# Side-chain swaps in an antibody against a metalloprotease

The target is a metalloprotease: MRIHVHRTGGFAGVDRRAEVDTSGRPDADDWQDLAKQAVATGRTEPPVGVPDGFSYQITVDGRTVYCSDPRLTKEQRSLITKVMKEGA

The starting antibody Fv, numbered sequentially along each chain: VH: QVQLVQSGAEVKKPGASVKVSCKASGYTFTDHSIHWVRQAPGQGLEWIGYIDTEKGTSYYNQKFKNRVTMTRDTSTSTAYMELSRLRSEDTAVYYCARISEDKELDVNFLDIWGQGTTLTVSS VL: DIQMTQSPSSLSASVGDRVTITCKASQSLYHMGNNLLNWYQQKPGKAPKLLIYAADVLQSGVPSRFSGSGSGTDFTLTISPVQAEDFATYYCQQAESSPTTFGAGTKLELK

Folding the sequences together gives this model.
Amino acid sequence: MRIHVHRTGGFAGVDRRAEVDTSGRPDADDWQDLAKQAVATGRTEPPVGVPDGFSYQITVDGRTVYCSDPRLTKEQRSLITKVMKEGA
Amino acid sequence: QVQLVQSGAEVKKPGASVKVSCKASGYTFTDHSIHWVRQAPGQGLEWIGYIDTEKGTSYYNQKFKNRVTMTRDTSTSTAYMELSRLRSEDTAVYYCARISEDKELDVNFLDIWGQGTTLTVSS
Amino acid sequence: DIQMTQSPSSLSASVGDRVTITCKASQSLYHMGNNLLNWYQQKPGKAPKLLIYAADVLQSGVPSRFSGSGSGTDFTLTISPVQAEDFATYYCQQAESSPTTFGAGTKLELK
Repeated sequence: MRIHVHRTGGFAGVDRRAEVDTSGRPDADDWQDLAKQAVATGRTEPPVGVPDGFSYQITVDGRTVYCSDPRLTKEQRSLITKVMKEGA
Repeated sequence: QVQLVQSGAEVKKPGASVKVSCKASGYTFTDHSIHWVRQAPGQGLEWIGYIDTEKGTSYYNQKFKNRVTMTRDTSTSTAYMELSRLRSEDTAVYYCARISEDKELDVNFLDIWGQGTTLTVSS
Repeated sequence: DIQMTQSPSSLSASVGDRVTITCKASQSLYHMGNNLLNWYQQKPGKAPKLLIYAADVLQSGVPSRFSGSGSGTDFTLTISPVQAEDFATYYCQQAESSPTTFGAGTKLELK
């Protein structure tokens, strides 16, 4: 499973991207469960307008969803944090 | 050694425009966006916006969106801010500042500032 | 926009004192494990100088008598002991959302 996160917005406006490939990892099932829950509540359309806080595009095996602060679910926040810390 | 050097003081009349320069040295100019911040006499700091020095794209505080233009010249490592339709309340010191990052914490801050450019707008 | 309220607006101190300056945000500045709050020092006629970022991380070259604390909406800058070169105005900045906003400043004066 390939998980890509693209963060935009915030004060600095710094685009940040991170990606993890979970294939063959011992924790692959945990990643799959977290990713499934995070994308289940994401929007399927890009946001309209310019958000004030951080905005996220999450892509899991070609499926893309959108979410933003402050309304991230626990699973979205956990997935984003994990991908941005562990990804390349 | 890392520094931002700004252009000199300006005196303008209401309705005019001003263009302030900010020359970077001692680092790779395109690695850091340049932010602009102003300070009216005896007052605090007000953020105007920034320019992405690599892409040349700009983002403005909505308060200034219709009056400010930020540009850069990568060949001279220089950022510019132009403010039009000047008013007396635009009298301030204008600073450029470099954005930097702590990548481990994923946080950003303005670590190097220019010396400031004083703008006086009076009739 | 996030409003930043600093207090006090000014205070007097002697060299050797411990001083605290507070900063309150109208919304939480907590993001992904860090508080997105920075502290700057400004002396008259000079540009601001970064002291502290992420609420409590000391910028390189800043003396250890400066420290930051707090989380969420309530933050503190502490100077202990105050030195002669510390008489200046101090600003907090929220780095969570656009536009970034600063507190109105706290002027630290020699008693």

All structures and outcomes here are computed predictions, untested by experiment.

## 1. Heavy Tyr50→Met / light Ser97→Val

Is predicted binding better after these swaps? No, it is about the same. Light Val97 rests against target Asp52 and Gly53, where serine made little contact, but heavy Met50 gives up tyrosine's packing on target Gly13. The effects may cancel. The starting design remains the parent, the best so far and the base for further swaps.

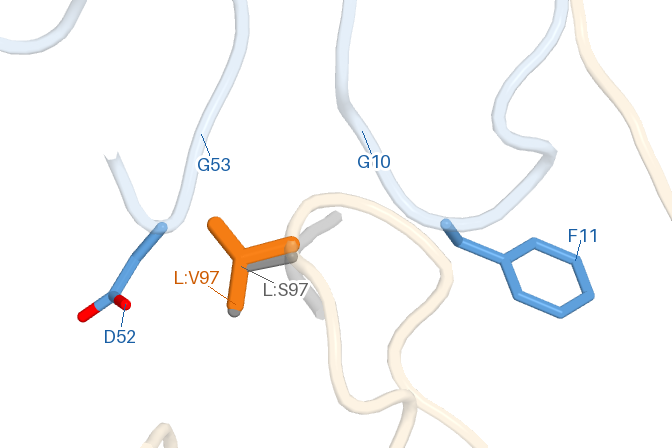
Light Ser97→Val beside target Asp52 and Gly53, with the old side chain gray, the new one orange and target residues blue. Each close-up shows one of several predicted models, with close polar atoms joined by dashes; the description keeps to bonds found in a majority of the models.

## 2. Heavy Ile99→Val / light Ser97→Val

Should we expect this variant to keep, gain or lose binding? It likely gains, and becomes the parent. Light Val97 again meets target Asp52 and Gly53, while the smaller heavy Val99 keeps target Phe11 and releases Ala12. Target Phe11 also gains contact with heavy Asn108 and a backbone hydrogen bond with light Glu96. Neither swap can take sole credit.

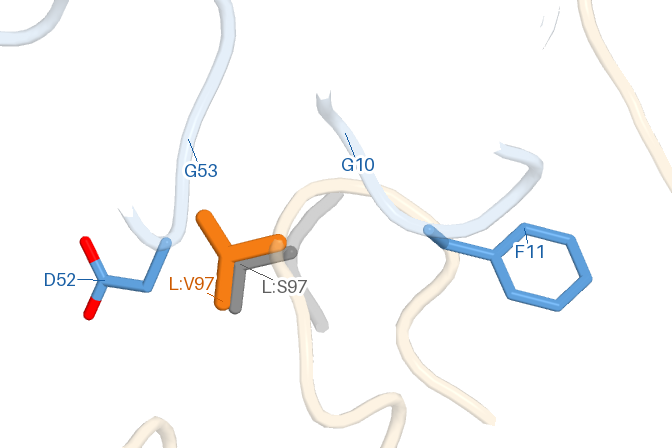
Light Ser97→Val with target Gly10, Phe11, Asp52 and Gly53.

## 3. Heavy His35→Arg / heavy Asn108→Tyr

Does this variant lose affinity? Yes, the predicted loss is large. Both original residues touch target Phe11, and their bulkier replacements may crowd it, though no reliable pose emerges to confirm that.

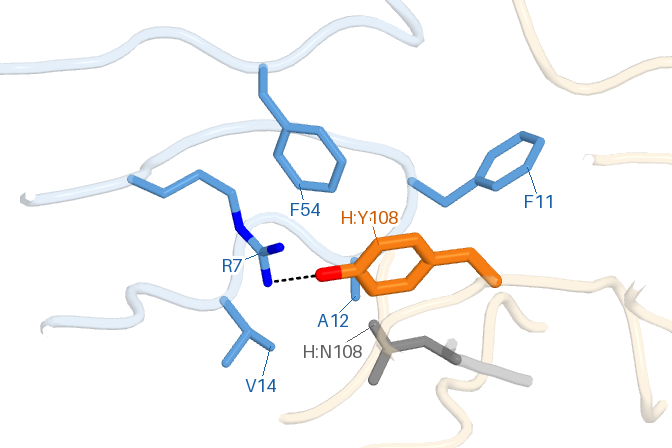
Heavy Asn108→Tyr with target Phe11, Ala12 and Val14.

## 4. Heavy Lys55→Glu / light Ser98→Gly

Weaker or stronger with this pair? Neither, as modelled, so the parent stays. Heavy Glu55 loses lysine's salt bridge to target Asp15, and light Gly98 loses a backbone hydrogen bond to target Asp52. Neither link seems essential.

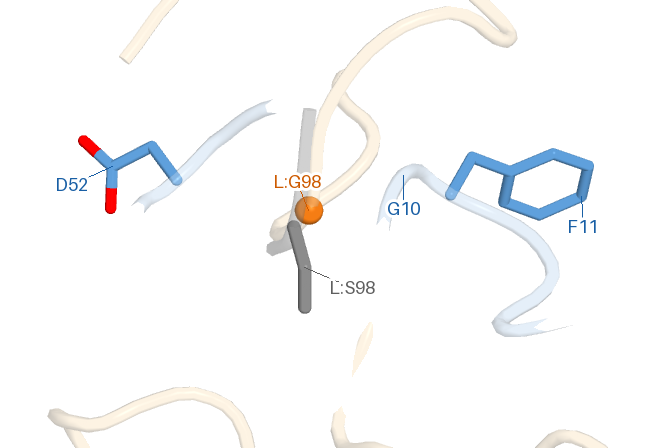
Light Ser98→Gly with target Gly10, Phe11 and Asp52.

## 5. Heavy Lys55→Arg / light Gln93→Val

Do these swaps loosen the antibody's hold? Yes, the predicted hold is far weaker, and the pose is uncertain. Arginine keeps the charge that pairs with target Asp15, so suspicion falls on losing light Gln93, although it only grazes target Phe11.

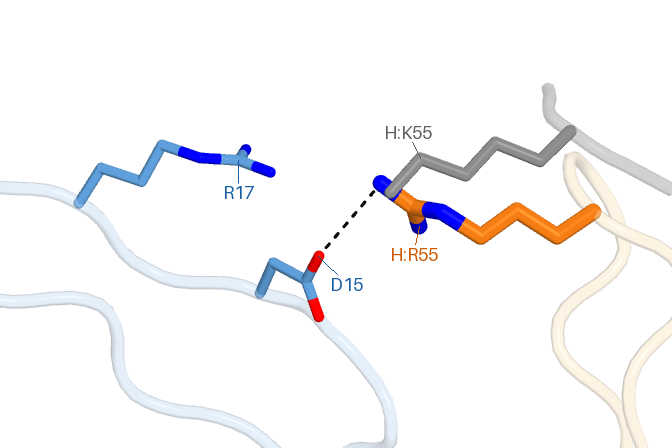
Heavy Lys55→Arg with target Asp15 and Arg17.

## 6. Heavy His35→Asp / heavy Tyr50→Val

Does this pair reduce affinity? Yes, computed affinity falls. The parent's two rings cover target Phe11, Ala12 and Gly13. Shorter side chains may leave that loop unsupported, but the variant cannot be placed with confidence.

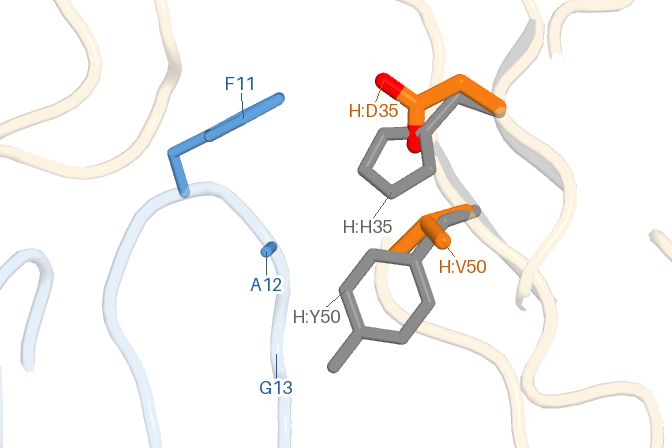
Heavy His35→Asp / heavy Tyr50→Val, laid onto the parent's pose, with target Phe11, Ala12 and Gly13.

## 7. Light His31→Tyr / light Gln93→Glu

Is binding better after these swaps, or not? It is predicted to be far worse. In the parent, light His31 lies against target Phe54 and light Gln93 brushes target Phe11. A new charge near the Phe11 ring could be costly, but there is no dependable pose to help separate the swaps.

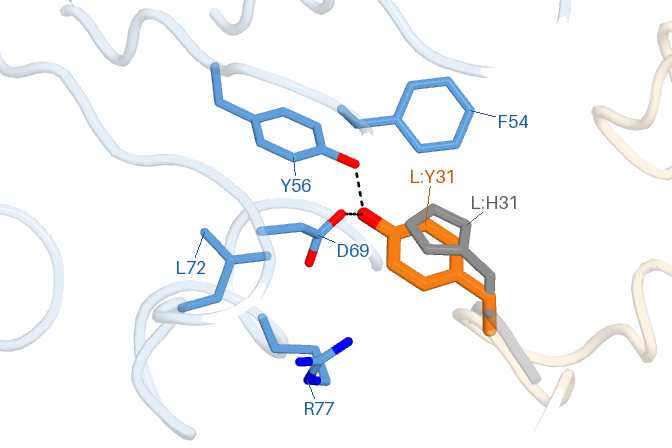
Light His31→Tyr with target Phe54, Tyr56 and Asp69.

## 8. Heavy Asn108→Leu / light Ser98→Asp

Is this variant expected to keep, gain or lose binding? It likely loses, and its placement is unclear. Heavy Asn108 normally touches target Phe11 and Ala12, while light Ser98 bonds to the backbone of target Asp52. An aspartate there might repel that acidic neighbor.

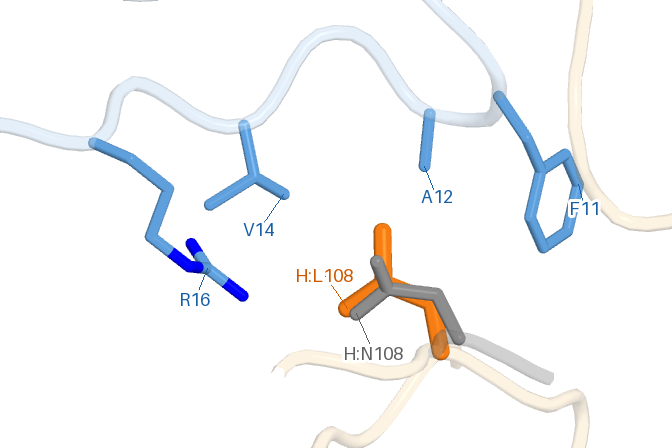
Heavy Asn108→Leu with target Phe11, Ala12 and Val14.

## 9. Light Gln93→Met / light Ala95→Leu

Is affinity lost here? Yes, the modelled drop is steep. Little light Ala95 sits directly against target Phe11, with light Gln93 nearby. Leucine may not fit, although the new contacts cannot be established.

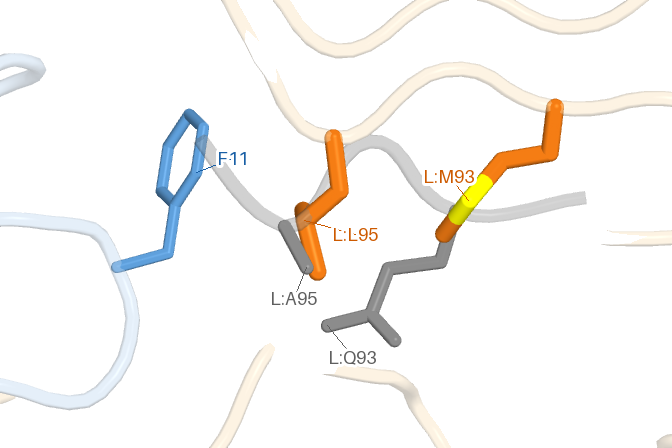
Light Gln93→Met / light Ala95→Leu with target Phe11.

## 10. Heavy Leu110→Met / light Thr100→Trp

Weaker or stronger with these two? Much weaker in the prediction, with no trustworthy pose. Both original side chains press on target Phe11, and tryptophan plausibly takes up space that the target's ring needs.

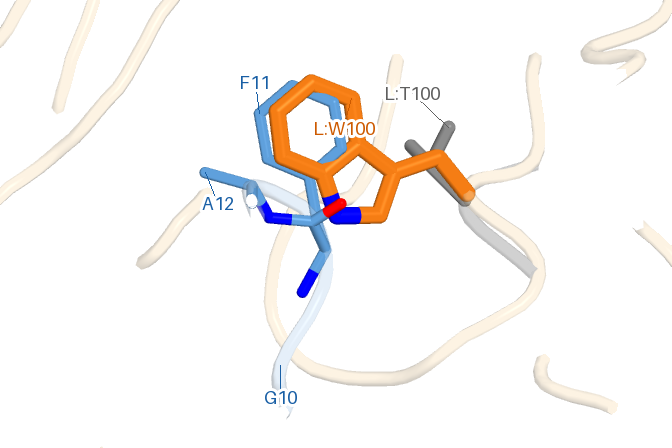
Light Thr100→Trp, laid onto the parent's pose, with target Gly10, Phe11 and Ala12.

## 11. Heavy Ser100→Gly / light Glu96→Leu

Do these swaps weaken the grip on the target? No, the predicted grip is firmer, and this variant becomes the parent. Light Leu96 keeps the backbone hydrogen bond to target Phe11 and adds packing on target Phe54, whose ring probably suits leucine better than a charged glutamate. Heavy position 100 makes no lasting target contact before or after, so any contribution is presumably indirect.

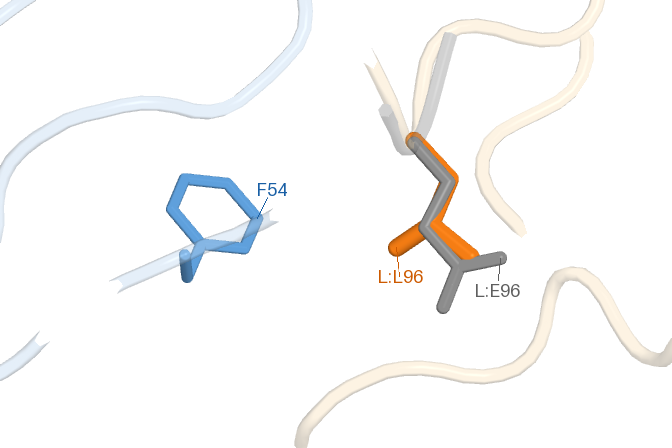
Light Glu96→Leu with target Phe54.

## 12. Heavy Ser33→Leu / light His31→Tyr

Does this pair lower affinity? No, computed affinity rises sharply, and both swaps carry forward. Heavy Leu33 settles onto target Gly13, which serine hardly reached. Light Tyr31 keeps histidine's contacts with target Phe54 and Tyr56, and its longer reach adds packing and a hydrogen bond with target Arg7. Heavy His35 also gains a hydrogen bond to the backbone of target Ala12.

The same tyrosine appears in variant 7, suggesting that light Gln93→Glu was the trouble there, although the parents differ.

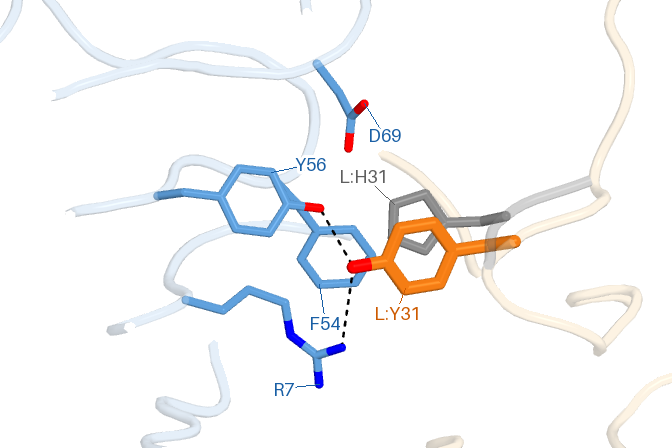
Light His31→Tyr with target Arg7, Phe54 and Tyr56.

## 13. Heavy Phe109→Ser / light Ala95→Asp

Is binding better with these changes? No, it is modelled as far worse. Light Asp95 still contacts target Phe11, but now sets a charge against a nonpolar ring, probably a poor match. Heavy Ser109 loses phenylalanine's faint contact with that ring, and light Tyr31 shifts from target Arg7 to Asp69.

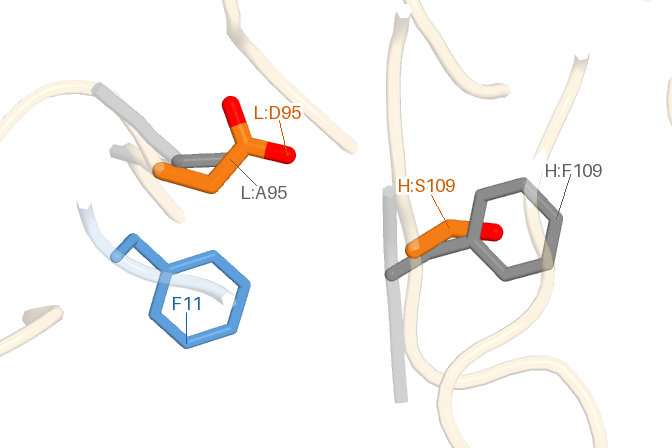
Heavy Phe109→Ser / light Ala95→Asp with target Phe11.

## 14. Heavy Asn108→Met / light Val97→Ser

Would this variant keep, gain or lose binding? A loss is expected. Heavy Met108 retains target Ala12 and also reaches Val14 and Phe54, while light Ser97 only skims target Asp52 and Gly53. Losing valine's packing may outweigh the added contacts, or methionine may itself fit poorly.

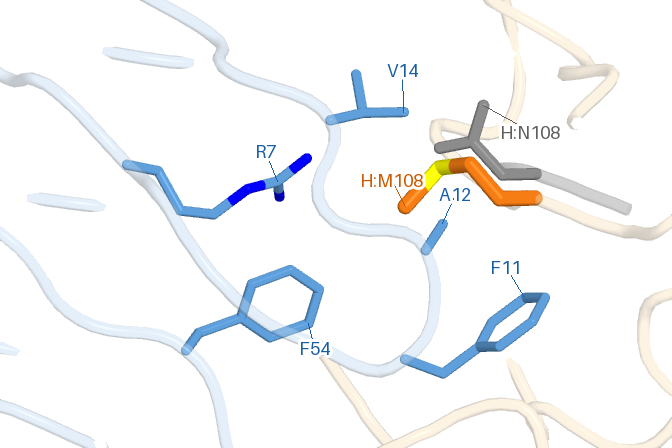
Heavy Asn108→Met with target Ala12, Val14 and Phe54.

## 15. Heavy Asp106→Tyr / light Thr100→Met

Does this variant give up affinity? Yes, a great deal, by prediction. Heavy Tyr106 touches target Arg16 and Met84 but cannot form aspartate's salt bridges to target Arg7 and Arg16. Light Met100 stays on target Phe11, while heavy His35 and Leu110 lose their packing on it. Either disruption could account for the drop.

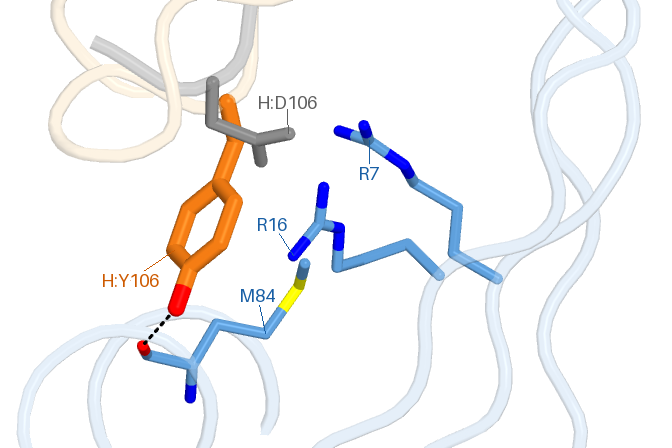
Heavy Asp106→Tyr with target Arg7, Arg16 and Met84.

## 16. Heavy His35→Ile / light Tyr31→Arg

Weaker or stronger after these swaps? Far weaker, as computed. Heavy Ile35 scarcely reaches target Phe11 and loses histidine's hydrogen bond to target Ala12. Light Arg31 forms a salt bridge with target Asp69, but abandons target Arg7 and sits near the like charge of target Arg77. The new bridge apparently cannot cover those costs.

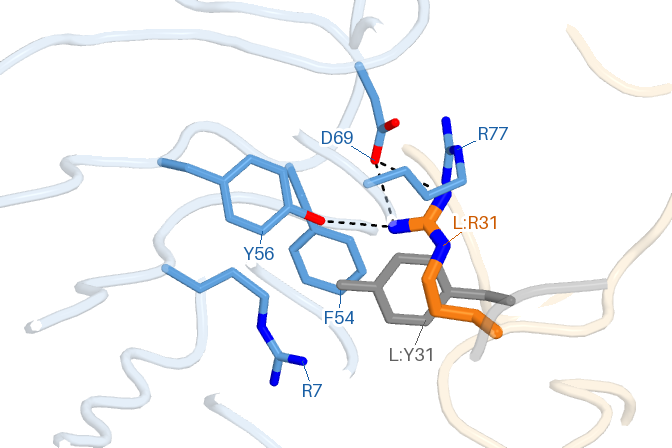
Light Tyr31→Arg with target Arg7, Asp69 and Arg77.

## What the predictions favor

Variant 12 is the overall best, predicted to bind far better than the start. It carries heavy Ser33→Leu / Ile99→Val / Ser100→Gly and light His31→Tyr / Glu96→Leu / Ser97→Val.

Its sequence: VH: QVQLVQSGAEVKKPGASVKVSCKASGYTFTDHLIHWVRQAPGQGLEWIGYIDTEKGTSYYNQKFKNRVTMTRDTSTSTAYMELSRLRSEDTAVYYCARVGEDKELDVNFLDIWGQGTTLTVSS VL: DIQMTQSPSSLSASVGDRVTITCKASQSLYYMGNNLLNWYQQKPGKAPKLLIYAADVLQSGVPSRFSGSGSGTDFTLTISPVQAEDFATYYCQQALVSPTTFGAGTKLELK

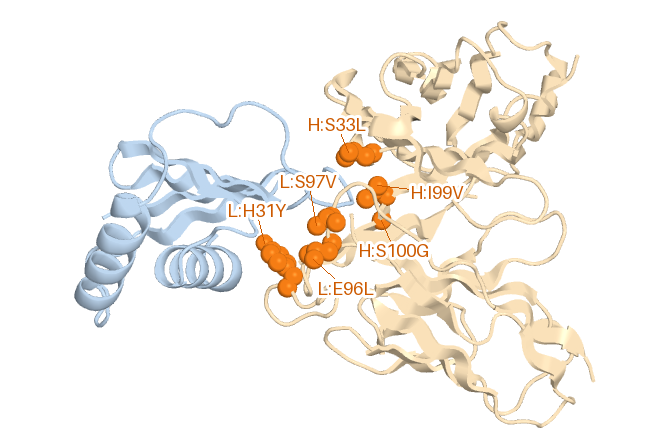
The whole final complex, with the target pale blue, the antibody pale orange and side chains that differ from the start as orange spheres.

The predictions favor a snug, uncharged pocket for target Phe11, lined by heavy His35 and Leu110 and light Gln93, Ala95 and Thr100. Heavy Leu33, Tyr50, Val99 and Asn108 cover the adjoining target Ala12 and Gly13, whose small size lets side chains approach the backbone.

Around that core, they favor an acid at heavy 106 for target Arg7 and Arg16, and a hydrogen-bonding aromatic at light 31 for target Arg7, Phe54 and Tyr56. Modest hydrophobic side chains appear to suit light 96 and 97, near target Asp52 to Phe54, while the salt bridge from heavy Lys55 looks optional.

Because the swaps come in pairs, these individual preferences remain inferences. The most consistent warning is to avoid extra bulk or charge around target Phe11, and to keep heavy His35 beside it.